Reshaping a minibinder against the ATP synthase gamma chain

The surface this binder covered lay mostly along two long helices of the bacterial ATP synthase gamma chain, one from each end of the sequence. They presented a strip of hydrophobic side chains bordered by charged ones, with two loops and another helix off to one side. The binder, a helical protein of 94 residues, laid its first and second helices along the strip and its fourth against the side patch.

Target sequence: MANLQDIRRRIRSVKSIQQITNAMDMVATSRLRRAKEAANSNRPYAEKTAAVIRSVAAAASGISHPLLEQHAGGKRLILVMAADKGLAGAYSSNALKTAMTLVEDKANTQIVAVGRKSRDFFKNRGFDIVHERVGISERPKATHAQKLARTLIDAFEAGGVQEVYMVYTRFVSAITCVPEIVKLLPFEAEEGGAAHAQAQYIYEPNAEEVLGALLPQYLFTTIYAALLQSAASELSSRMNAMSNATDNAGELIGKLDLYYNKVRQAGITNEINEIVGGAEALK

Starting binder: MSEEQKLFFFLYKLLKEEIVDELKNTNPTPKEKYKLAYIFVVASGSANSIVPQAAEEIKEFLKEVASLVDLEEFPEVKEMYDEVMKDLEEELKQ

Predicted structure:
């Protein structure tokens, strides 16, 4: 039978565990903050690049570039970003499920896998993985995005790929991470609000050469932004698992407190019964 | 290791000591064992993410805590343990 002092010692020990997990959670929050800052620092550049490309494409009819070409046939290439490691909640599974919505015909689908969870998922299902990059999911570098962009461009320009998509996870908040699909190639210039007068721009040497230089840059910045967003989403999801561990310590404290009170109350009830029973025996 | 990593790993080691003491010295119920093991498996996954250079020590600590609990009684925790162990093995192959 546990005594009251043993139960109290356990309560203090589990409270110490809770304090330690809280402190670990605070350290992890600092890491997430830096990942968010990296993603946010890249956003203005990525947005500005996209805006310039849309402006140039809207202003110049008849532009010809390999990355604008509509191919009559070919495979669907999907760049899929997931984690390298587990215990990030549903982060990887949600991204992979979203990527599967793009798969109409496995035989006509090619995969570029980022993250061990992405690679393993598609490898185990017999997909054609034409490129993989692992070990970078939490700390992607610009050079990683450059290599991925080059891979996608080369595959598309070779003519065997009809469309290129990217699946990444957009970081909205610590509790909201949203898998998204982005069509990368062929580049489609027509978006809402496309017919804008941009005659003030000087296209040197001409719009086609300016756009030709900007399209690879757009792909790079878009992929790099997606990698940074995905890293923040992964870290946030893993941090939520740590917060759940802290909650488990709190629940254990609560159960021990309840147990302590039950044992204490049973002792008081026994004392009262002995007094009442002794008083009856004196009669 | 960065100052952040040093602090996190110090706390992780402290957590391991407290959980081992609780598992060894208080005769916890199965539900209490479940929660303690859950806490440490999740913390080990976080440690591998934040301080991957300590993967060997994380693996050793995780095995130590696992030796004090029959993980087969707790399928959810066993699954998480196996996933973290796989991640640690991958880290050590680098």
């Amino acid at each position: 039978m546990a005594n009251l002092q043993d139960i109290r010692r356990r309560i203090r020990s589990v409270k110490s565990i809770q304090q330690i997990t809280n402190a670990m959670d605070m350290v992890a929050t600092s890491r997430l903050r830096r990942a968010k800052e990296a993603a946010n620092s890249n956003r203005p550049y990525a947005e500005k690049t996209a805006a310039v490309i849309r402006s140039v494409a809207a202003a110049a009819s008849g532009i010809s570039h390999p990355l604008l070409e509509q191919h009559a046939g070919g495979k669907r290439l999907i760049l899929v970003m997931a984690a390298d490691k587990g215990l990030a909640g549903a982060y990887s599974s949600n991204a992979l499920k979203t990527a599967m919505t793009l798969v109409e015909d496995k035989a006509n689908t090619q995969i570029v896998a980022v993250g061990r969870k992405s690679r393993d998922f598609f490898k185990n299902r017999g997909f054609d993985i034409v490129h993989e990059r692992v070990g970078i999911s939490e700390r992607p570098k610009a050079t990683h995005a450059q290599k991925l962009a080059r891979t996608l461009i080369d595959a598309f320009e070779a003519g065997g790929v009809q469309e290129v998509y990217m699946v990444y996870t957009r970081f909205v908040s610590a509790i909201t991470c949203v898998p998204e699909i982005v069509k990368l190639l062929p580049f489609e210039a027509e978006e809402g609000g496309a017919a804008h007068a941009q005659a003030q721009y000087i296209y040197e040497p001409n719009a086609e050469e300016v756009l030709g230089a900007l399209l690879p840059q757009y792909l790079f910045t878009t992929i790099y932004a997606a990698l940074l967003q995905s890293a923040a989403s992964e870290l946030s999801s893993r941090m939520n698992a740590m917060s759940n561990a802290t909650d488990n310590a709190g629940e254990l404290i609560g159960k021990l407190d309840l147990y302590y009170n039950k044992v204490r109350q049973a002792g008081i009830t026994n004392e009262i019964n002995e007094i009442v029973g002794g008083a009856e025996a004196l009669k | 290791m960065s100052e952040e990593q040093k602090l996190f790993f110090f706390l992780y080691k402290l957590l391991k000591e407290e959980i081992v003491d609780e598992l060894k010295n208080t005769n916890p119920t199965p539900k209490e064992k479940y929660k303690l093991a859950y806490i440490f498996v999740v913390a080990s996954g976080s440690a591998n993410s934040i301080v991957p250079q300590a993967a060997e020590e994380i693996k050793e600590f995780l095995k130590e805590v696992a030796s004090l609990v029959d993980l087969e009684e707790f399928p959810e925790v066993k699954e998480m343990y196996d996933e973290v162990m796989k991640d640690l093995e991958e880290e050590l192959k680098q």

Every structure and every change in binding described here was predicted by computer, and none was measured. Each mutant was built on the working design, the best one up to that point, and compared with it.

1. With L11Y, the binder's predicted affinity for the target rose sharply. Leu11, in the first helix, had rested on the target's Ala23 and Met24. Tyrosine kept both contacts and also reached Ile20, so its broad ring probably covered more of the hydrophobic strip. This mutant became the working design.

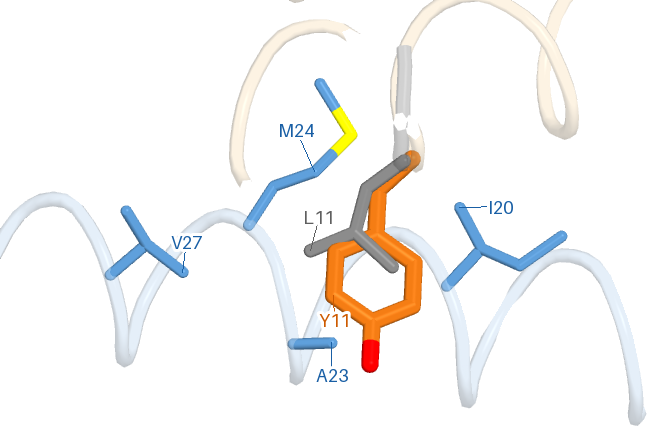
L11Y beside the target's Ile20, Ala23, Met24 and Val27, with the old side chain in gray, the new one in orange and target residues in blue. Only one of the repeated predictions is pictured each time, with dashes for its possible hydrogen bonds; the discussion ignores those that don't recur across predictions.

2. E4F greatly weakened predicted binding and was dropped. Near the start of the first helix, Glu4 had touched the target's Val27 and formed a salt bridge with Arg34. Phenylalanine has no charge to offer an arginine, which may explain the loss, but the mutant could not be placed reliably on the target, so its contacts were unknown.

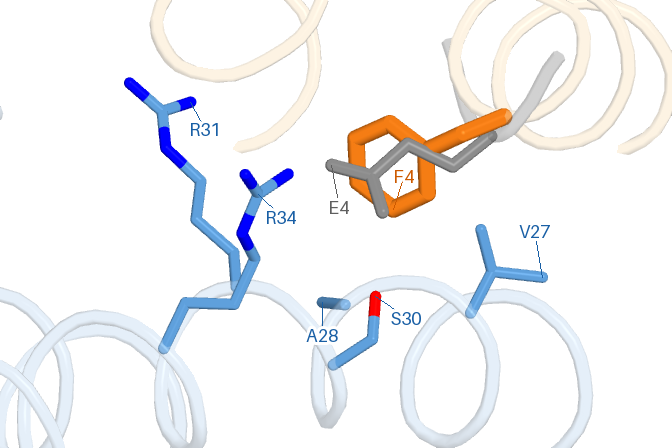
E4F near the target's Val27, Ser30, Arg31 and Arg34.

3. S49N was flagged for a possible loss of affinity. Ser49, at the end of the second helix, had hydrogen bonded to the target's Arg31 and Glu138. Asparagine lay against Glu138 and Arg238 without making those bonds, and the binder's Ala43 lost touch with the target's Met242. The larger amide seemed a poorer fit for this polar spot, and serine stayed.

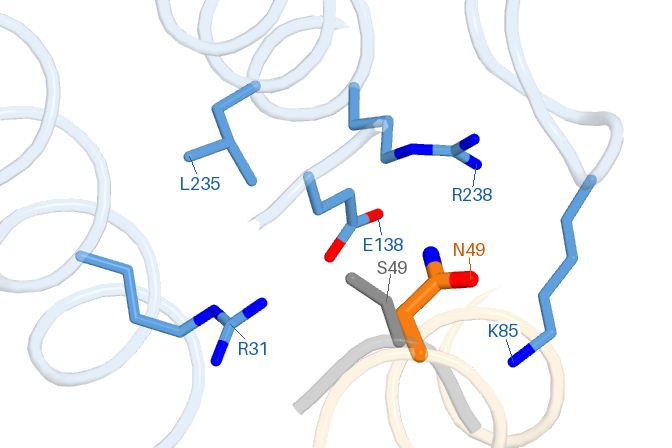
S49N among the target's Arg31, Lys85, Glu138 and Arg238.

4. E4Y appeared highly detrimental to binding in the prediction. Once again the salt bridge from Glu4 to the target's Arg34 was given up, and no trustworthy binding arrangement emerged. A hydroxyl on the ring was apparently no substitute for a negative charge, though bulk could also have hurt both aromatics. Glu4 was kept.

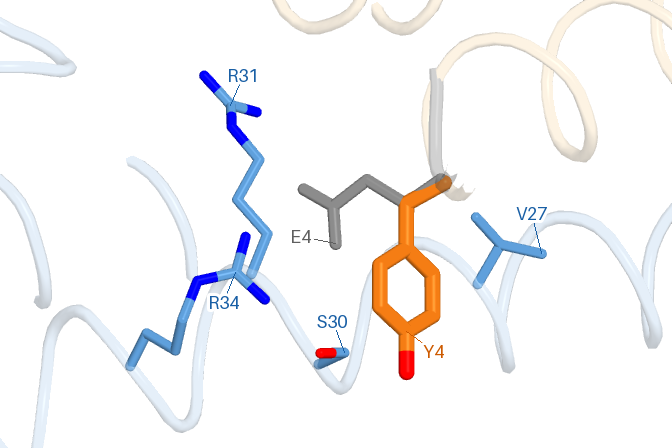
E4Y laid onto the earlier design's pose, near the target's Val27, Ser30, Arg31 and Arg34.

5. With Y11I, the binder was predicted to grip the target far worse. Isoleucine touched the same target residues as tyrosine: Ile20, Ala23 and Met24. Nearby, the binder's Leu15 lost Thr21, and its Ala43 shifted from Met242 to Met24. Since tyrosine had now beaten both leucine and isoleucine, the size or flat shape of its ring probably mattered more than simply reaching those partners. Tyr11 remained.

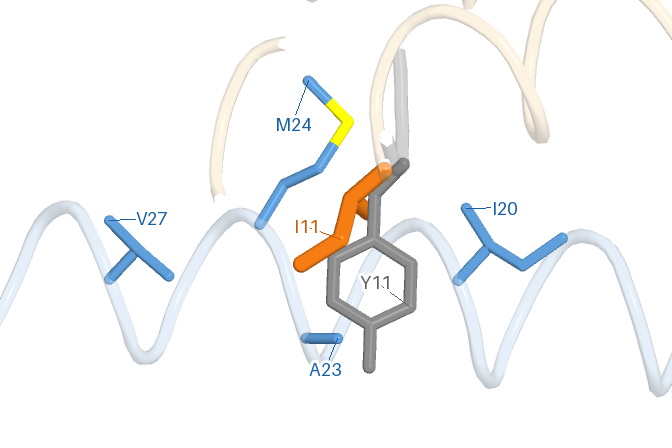
Y11I against the target's Ile20, Ala23, Met24 and Val27.

6. With V20T+S46M, the computed affinity rose. Position 20 of the binder had no lasting contact with the target as either valine or threonine. In the second helix, Ser46 had only grazed the target's Arg238 and Met242, whereas methionine settled against both and against Met239. A long, flexible, nonpolar side chain suits such neighbors and was the likelier source of the gain, but neither mutation was tested alone. The pair entered the working design, even though the binder's Ile39 lost contact with Ile17 and its Ser49 lost a hydrogen bond to Arg31.

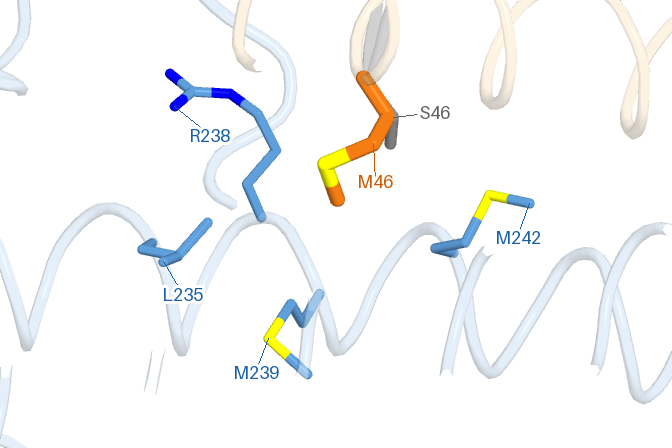
S46M beside the target's Leu235, Arg238, Met239 and Met242.

7. E32L+I39V had essentially no effect on predicted binding. Both sites lay in the second helix. Glu32 had paired with the target's Arg10 and touched Leu252, while leucine merely leaned on Arg10. Shortening Ile39 to valine kept the target's Ala245 but released Asn248 and Ala249. The binder's Lys35 also lost its salt bridge to Glu251, and its Thr26 gained a backbone hydrogen bond to Arg10. The contacts did not explain why so many losses cost so little, and the working design stood.

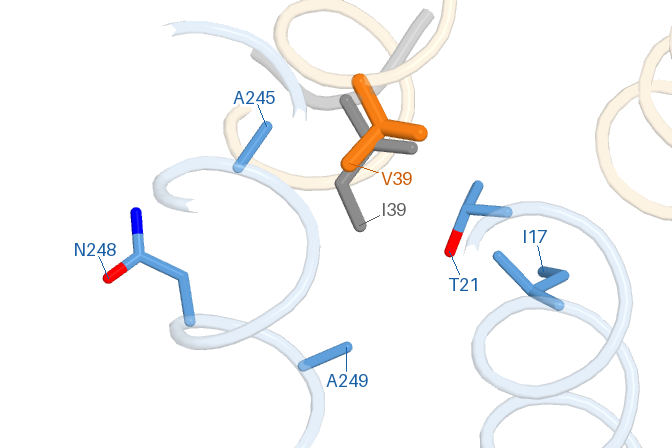
I39V near the target's Ile17, Thr21, Ala245, Asn248 and Ala249.

8. I50W registered as probably neutral for predicted affinity. Ile50, at the tip of the second helix, had made a backbone hydrogen bond to the target's Arg139. Tryptophan gave that up and spread over Ala28, Arg31, Leu235 and Met239. Elsewhere, the binder's Glu4 gained a hydrogen bond to Ser30 and its Leu15 lost Met24. The gains and losses may have cancelled, and the mutation was not carried forward.

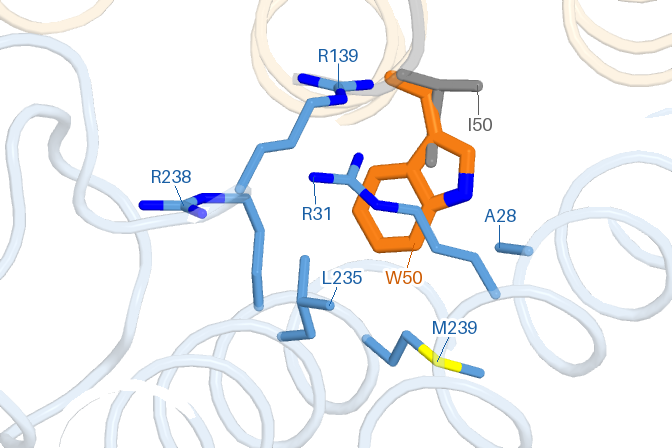
I50W among the target's Ala28, Arg31, Arg139, Leu235 and Met239.

9. K31T+E83I appeared very damaging to modelled binding. The binder's Lys31, in the second helix, had sat close to the like charge of the target's Lys255. Glu83, in the fourth, had touched the target's Gly86 and formed a salt bridge with Lys117. Neither replacement held a contact, and the binder adopted a different pose. Losing the salt bridge may have outweighed any relief from repulsion, but the two effects could not be separated. Both mutations were discarded.

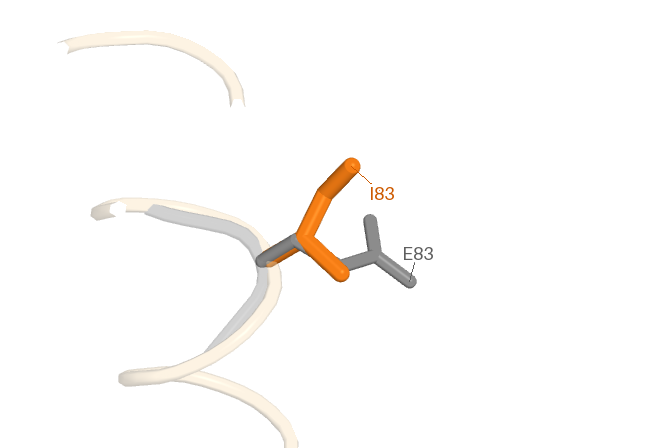
E83I with the old binder laid onto the new pose, where no target residue was close enough to draw.

10. With M46L+D87N, the binder's predicted hold on the target was much poorer. Asp87, in the fourth helix, had lain against the target's Lys85 and hydrogen bonded to the backbone of Gly86, while neutral asparagine found no steady partner. The binder changed pose, so that Leu46 met the target's Ser16 and Gln19, far from the site Met46 had filled. Either substitution might have unseated it, and neither was kept.

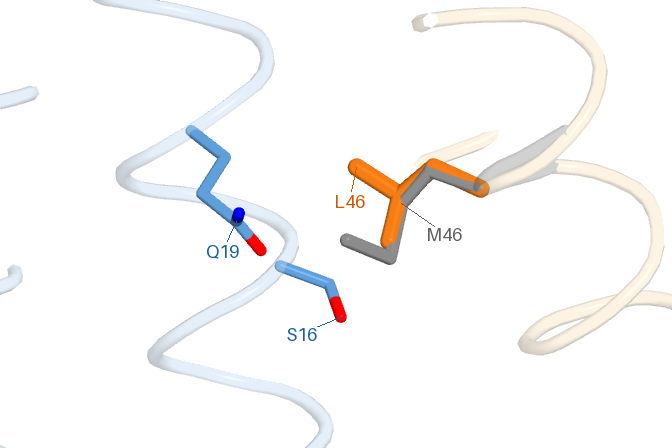
M46L with the old binder laid onto the new pose, beside the target's Ser16 and Gln19.

11. With E4A+F8I, the predicted affinity fell steeply. By now Glu4 formed salt bridges with both Arg31 and Arg34 of the target, and alanine made no stable contact. One turn along, Phe8 had covered the target's Met24 and Val27, but isoleucine reached only Val27. Several other contacts shifted, including the loss of the backbone hydrogen bond from the binder's Asn48 to Lys85. The result fitted a need for charge at position 4, although the missing ring could equally have been responsible. The mutant was set aside.

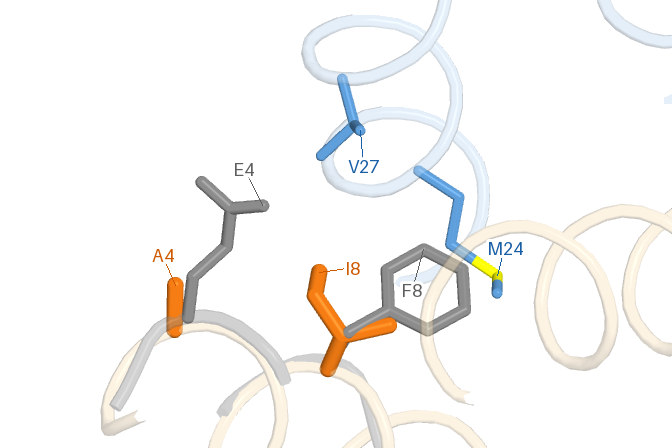
E4A+F8I with the old binder laid onto the new pose, near the target's Met24 and Val27.

12. M46L+E83A weakened computed binding by a wide margin. Where Met46 had spanned the target's Arg238, Met239 and Met242, the shorter, branched leucine touched only Met242. Ala83 could not replace the salt bridge to the target's Lys117 and just brushed Leu87. Both positions had now featured in two poor mutants, which suggested that they mattered, though neither had been changed alone. Met46 and Glu83 stayed.

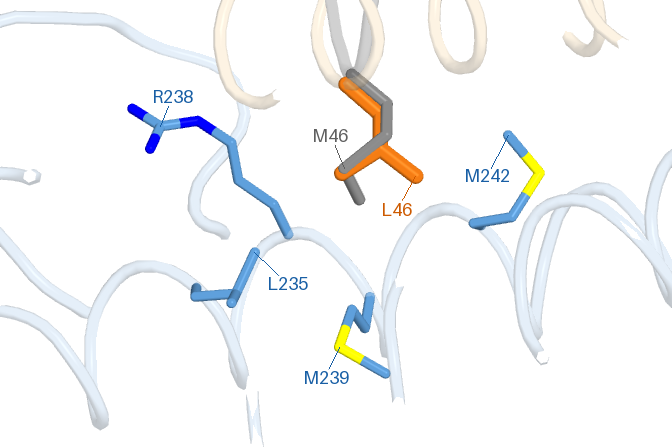
M46L near the target's Leu235, Arg238, Met239 and Met242.

13. T26E+L36M drew a flag for a possible large loss of affinity. In the loop after the first helix, Glu26 kept threonine's contact with the target's Arg10 and added a salt bridge to Arg9. In the second helix, Met36 scarcely reached the target's Leu252, on which Leu36 had rested, and the binder's Asn48 lost its backbone bond to Lys85. An exposed salt bridge may be poor compensation for looser packing, but these modest changes did not fully explain the drop. The pair was left out.

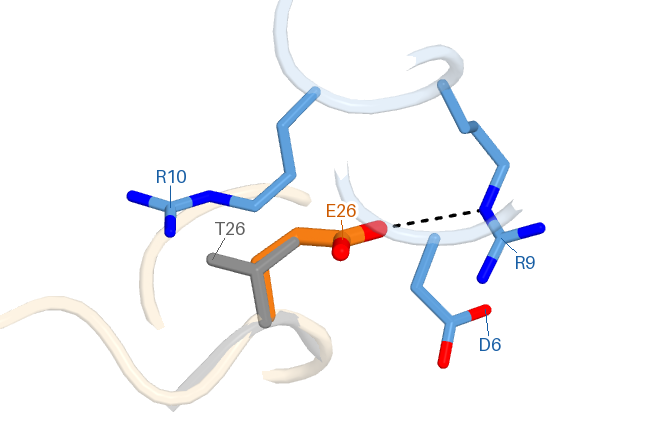
T26E beside the target's Asp6, Arg9 and Arg10.

14. L7I appeared inconsequential for predicted binding. Leu7, in the first helix, had packed against the target's Val27, which isoleucine only skimmed. That contact probably contributed little, perhaps because the binder's Glu4 and Phe8 also covered Val27. The working design kept leucine.

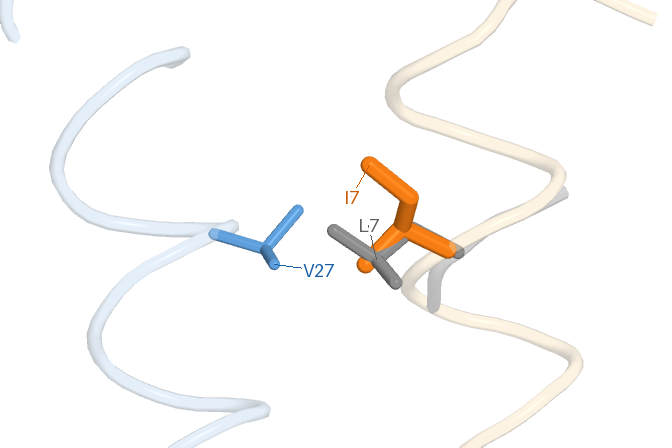
L7I next to the target's Val27.

15. With E18K, the binder was expected to grip the target better. Glutamate and lysine at this first-helix position both lay against the target's Ile17, and no new salt bridge appeared, so the contacts did not account for the gain. Lysine's longer hydrocarbon stem may have suited Ile17, or the charge reversal may have helped the binder's own fold. The mutation joined the working design.

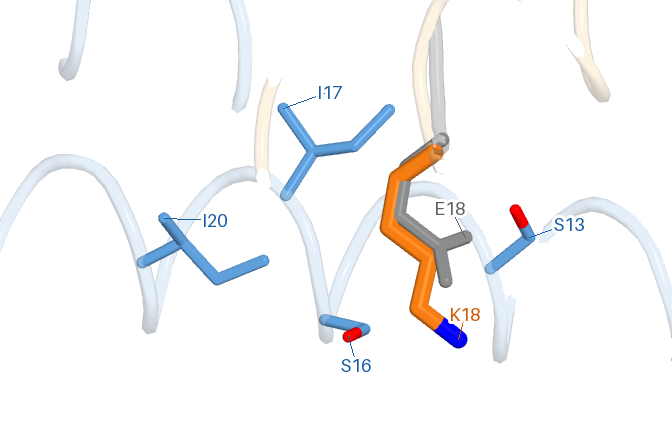
E18K near the target's Ser13, Ser16, Ile17 and Ile20.

The best design overall carried L11Y+E18K+V20T+S46M. Its predicted binding was far better than that of the starting binder, and its interface was modelled with confidence.

Final binder: MSEEQKLFFFYYKLLKEKITDELKNTNPTPKEKYKLAYIFVVASGMANSIVPQAAEEIKEFLKEVASLVDLEEFPEVKEMYDEVMKDLEEELKQ

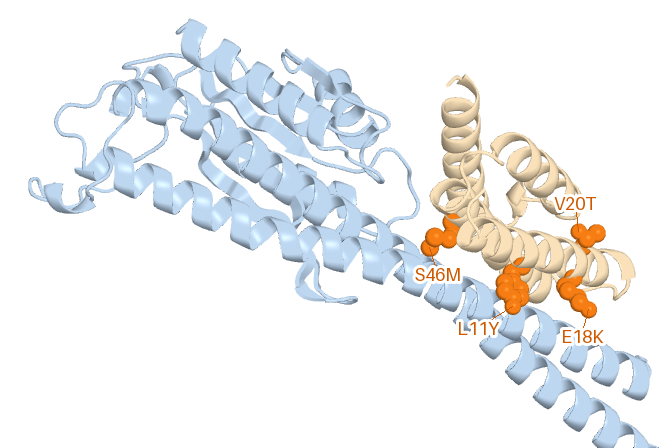
The final complex, with the target in pale blue, the binder in pale orange and the side chains that differ from the start as orange spheres.

For this target, the predictions favored broad coverage of the hydrophobic strip from Ile17 to Val27. The clearest preference was for tyrosine at binder position 11, over the target's Ile20, Ala23 and Met24, with Phe8 and Leu15 alongside and lysine preferred to glutamate at 18. Against the target's other long helix, the best design used Leu36, Ile39, Val42 and a long methionine at 46, although the evidence for that methionine came only from paired mutations.

Around the strip, the predictions favored glutamate at binder position 4, facing the target's Arg31 and Arg34, and a small serine at 49, near Glu138. Paired mutants also supported keeping the binder's acidic Glu83 and Asp87 beside the target's Lys117 and Lys85. Binder positions 7, 32, 39 and 50 tolerated the substitutions tried, without gain. The changes to avoid were an aromatic at 4, a smaller aliphatic side chain at 11, asparagine at 49 and, less certainly, leucine at 46 or removing the acids from the fourth helix.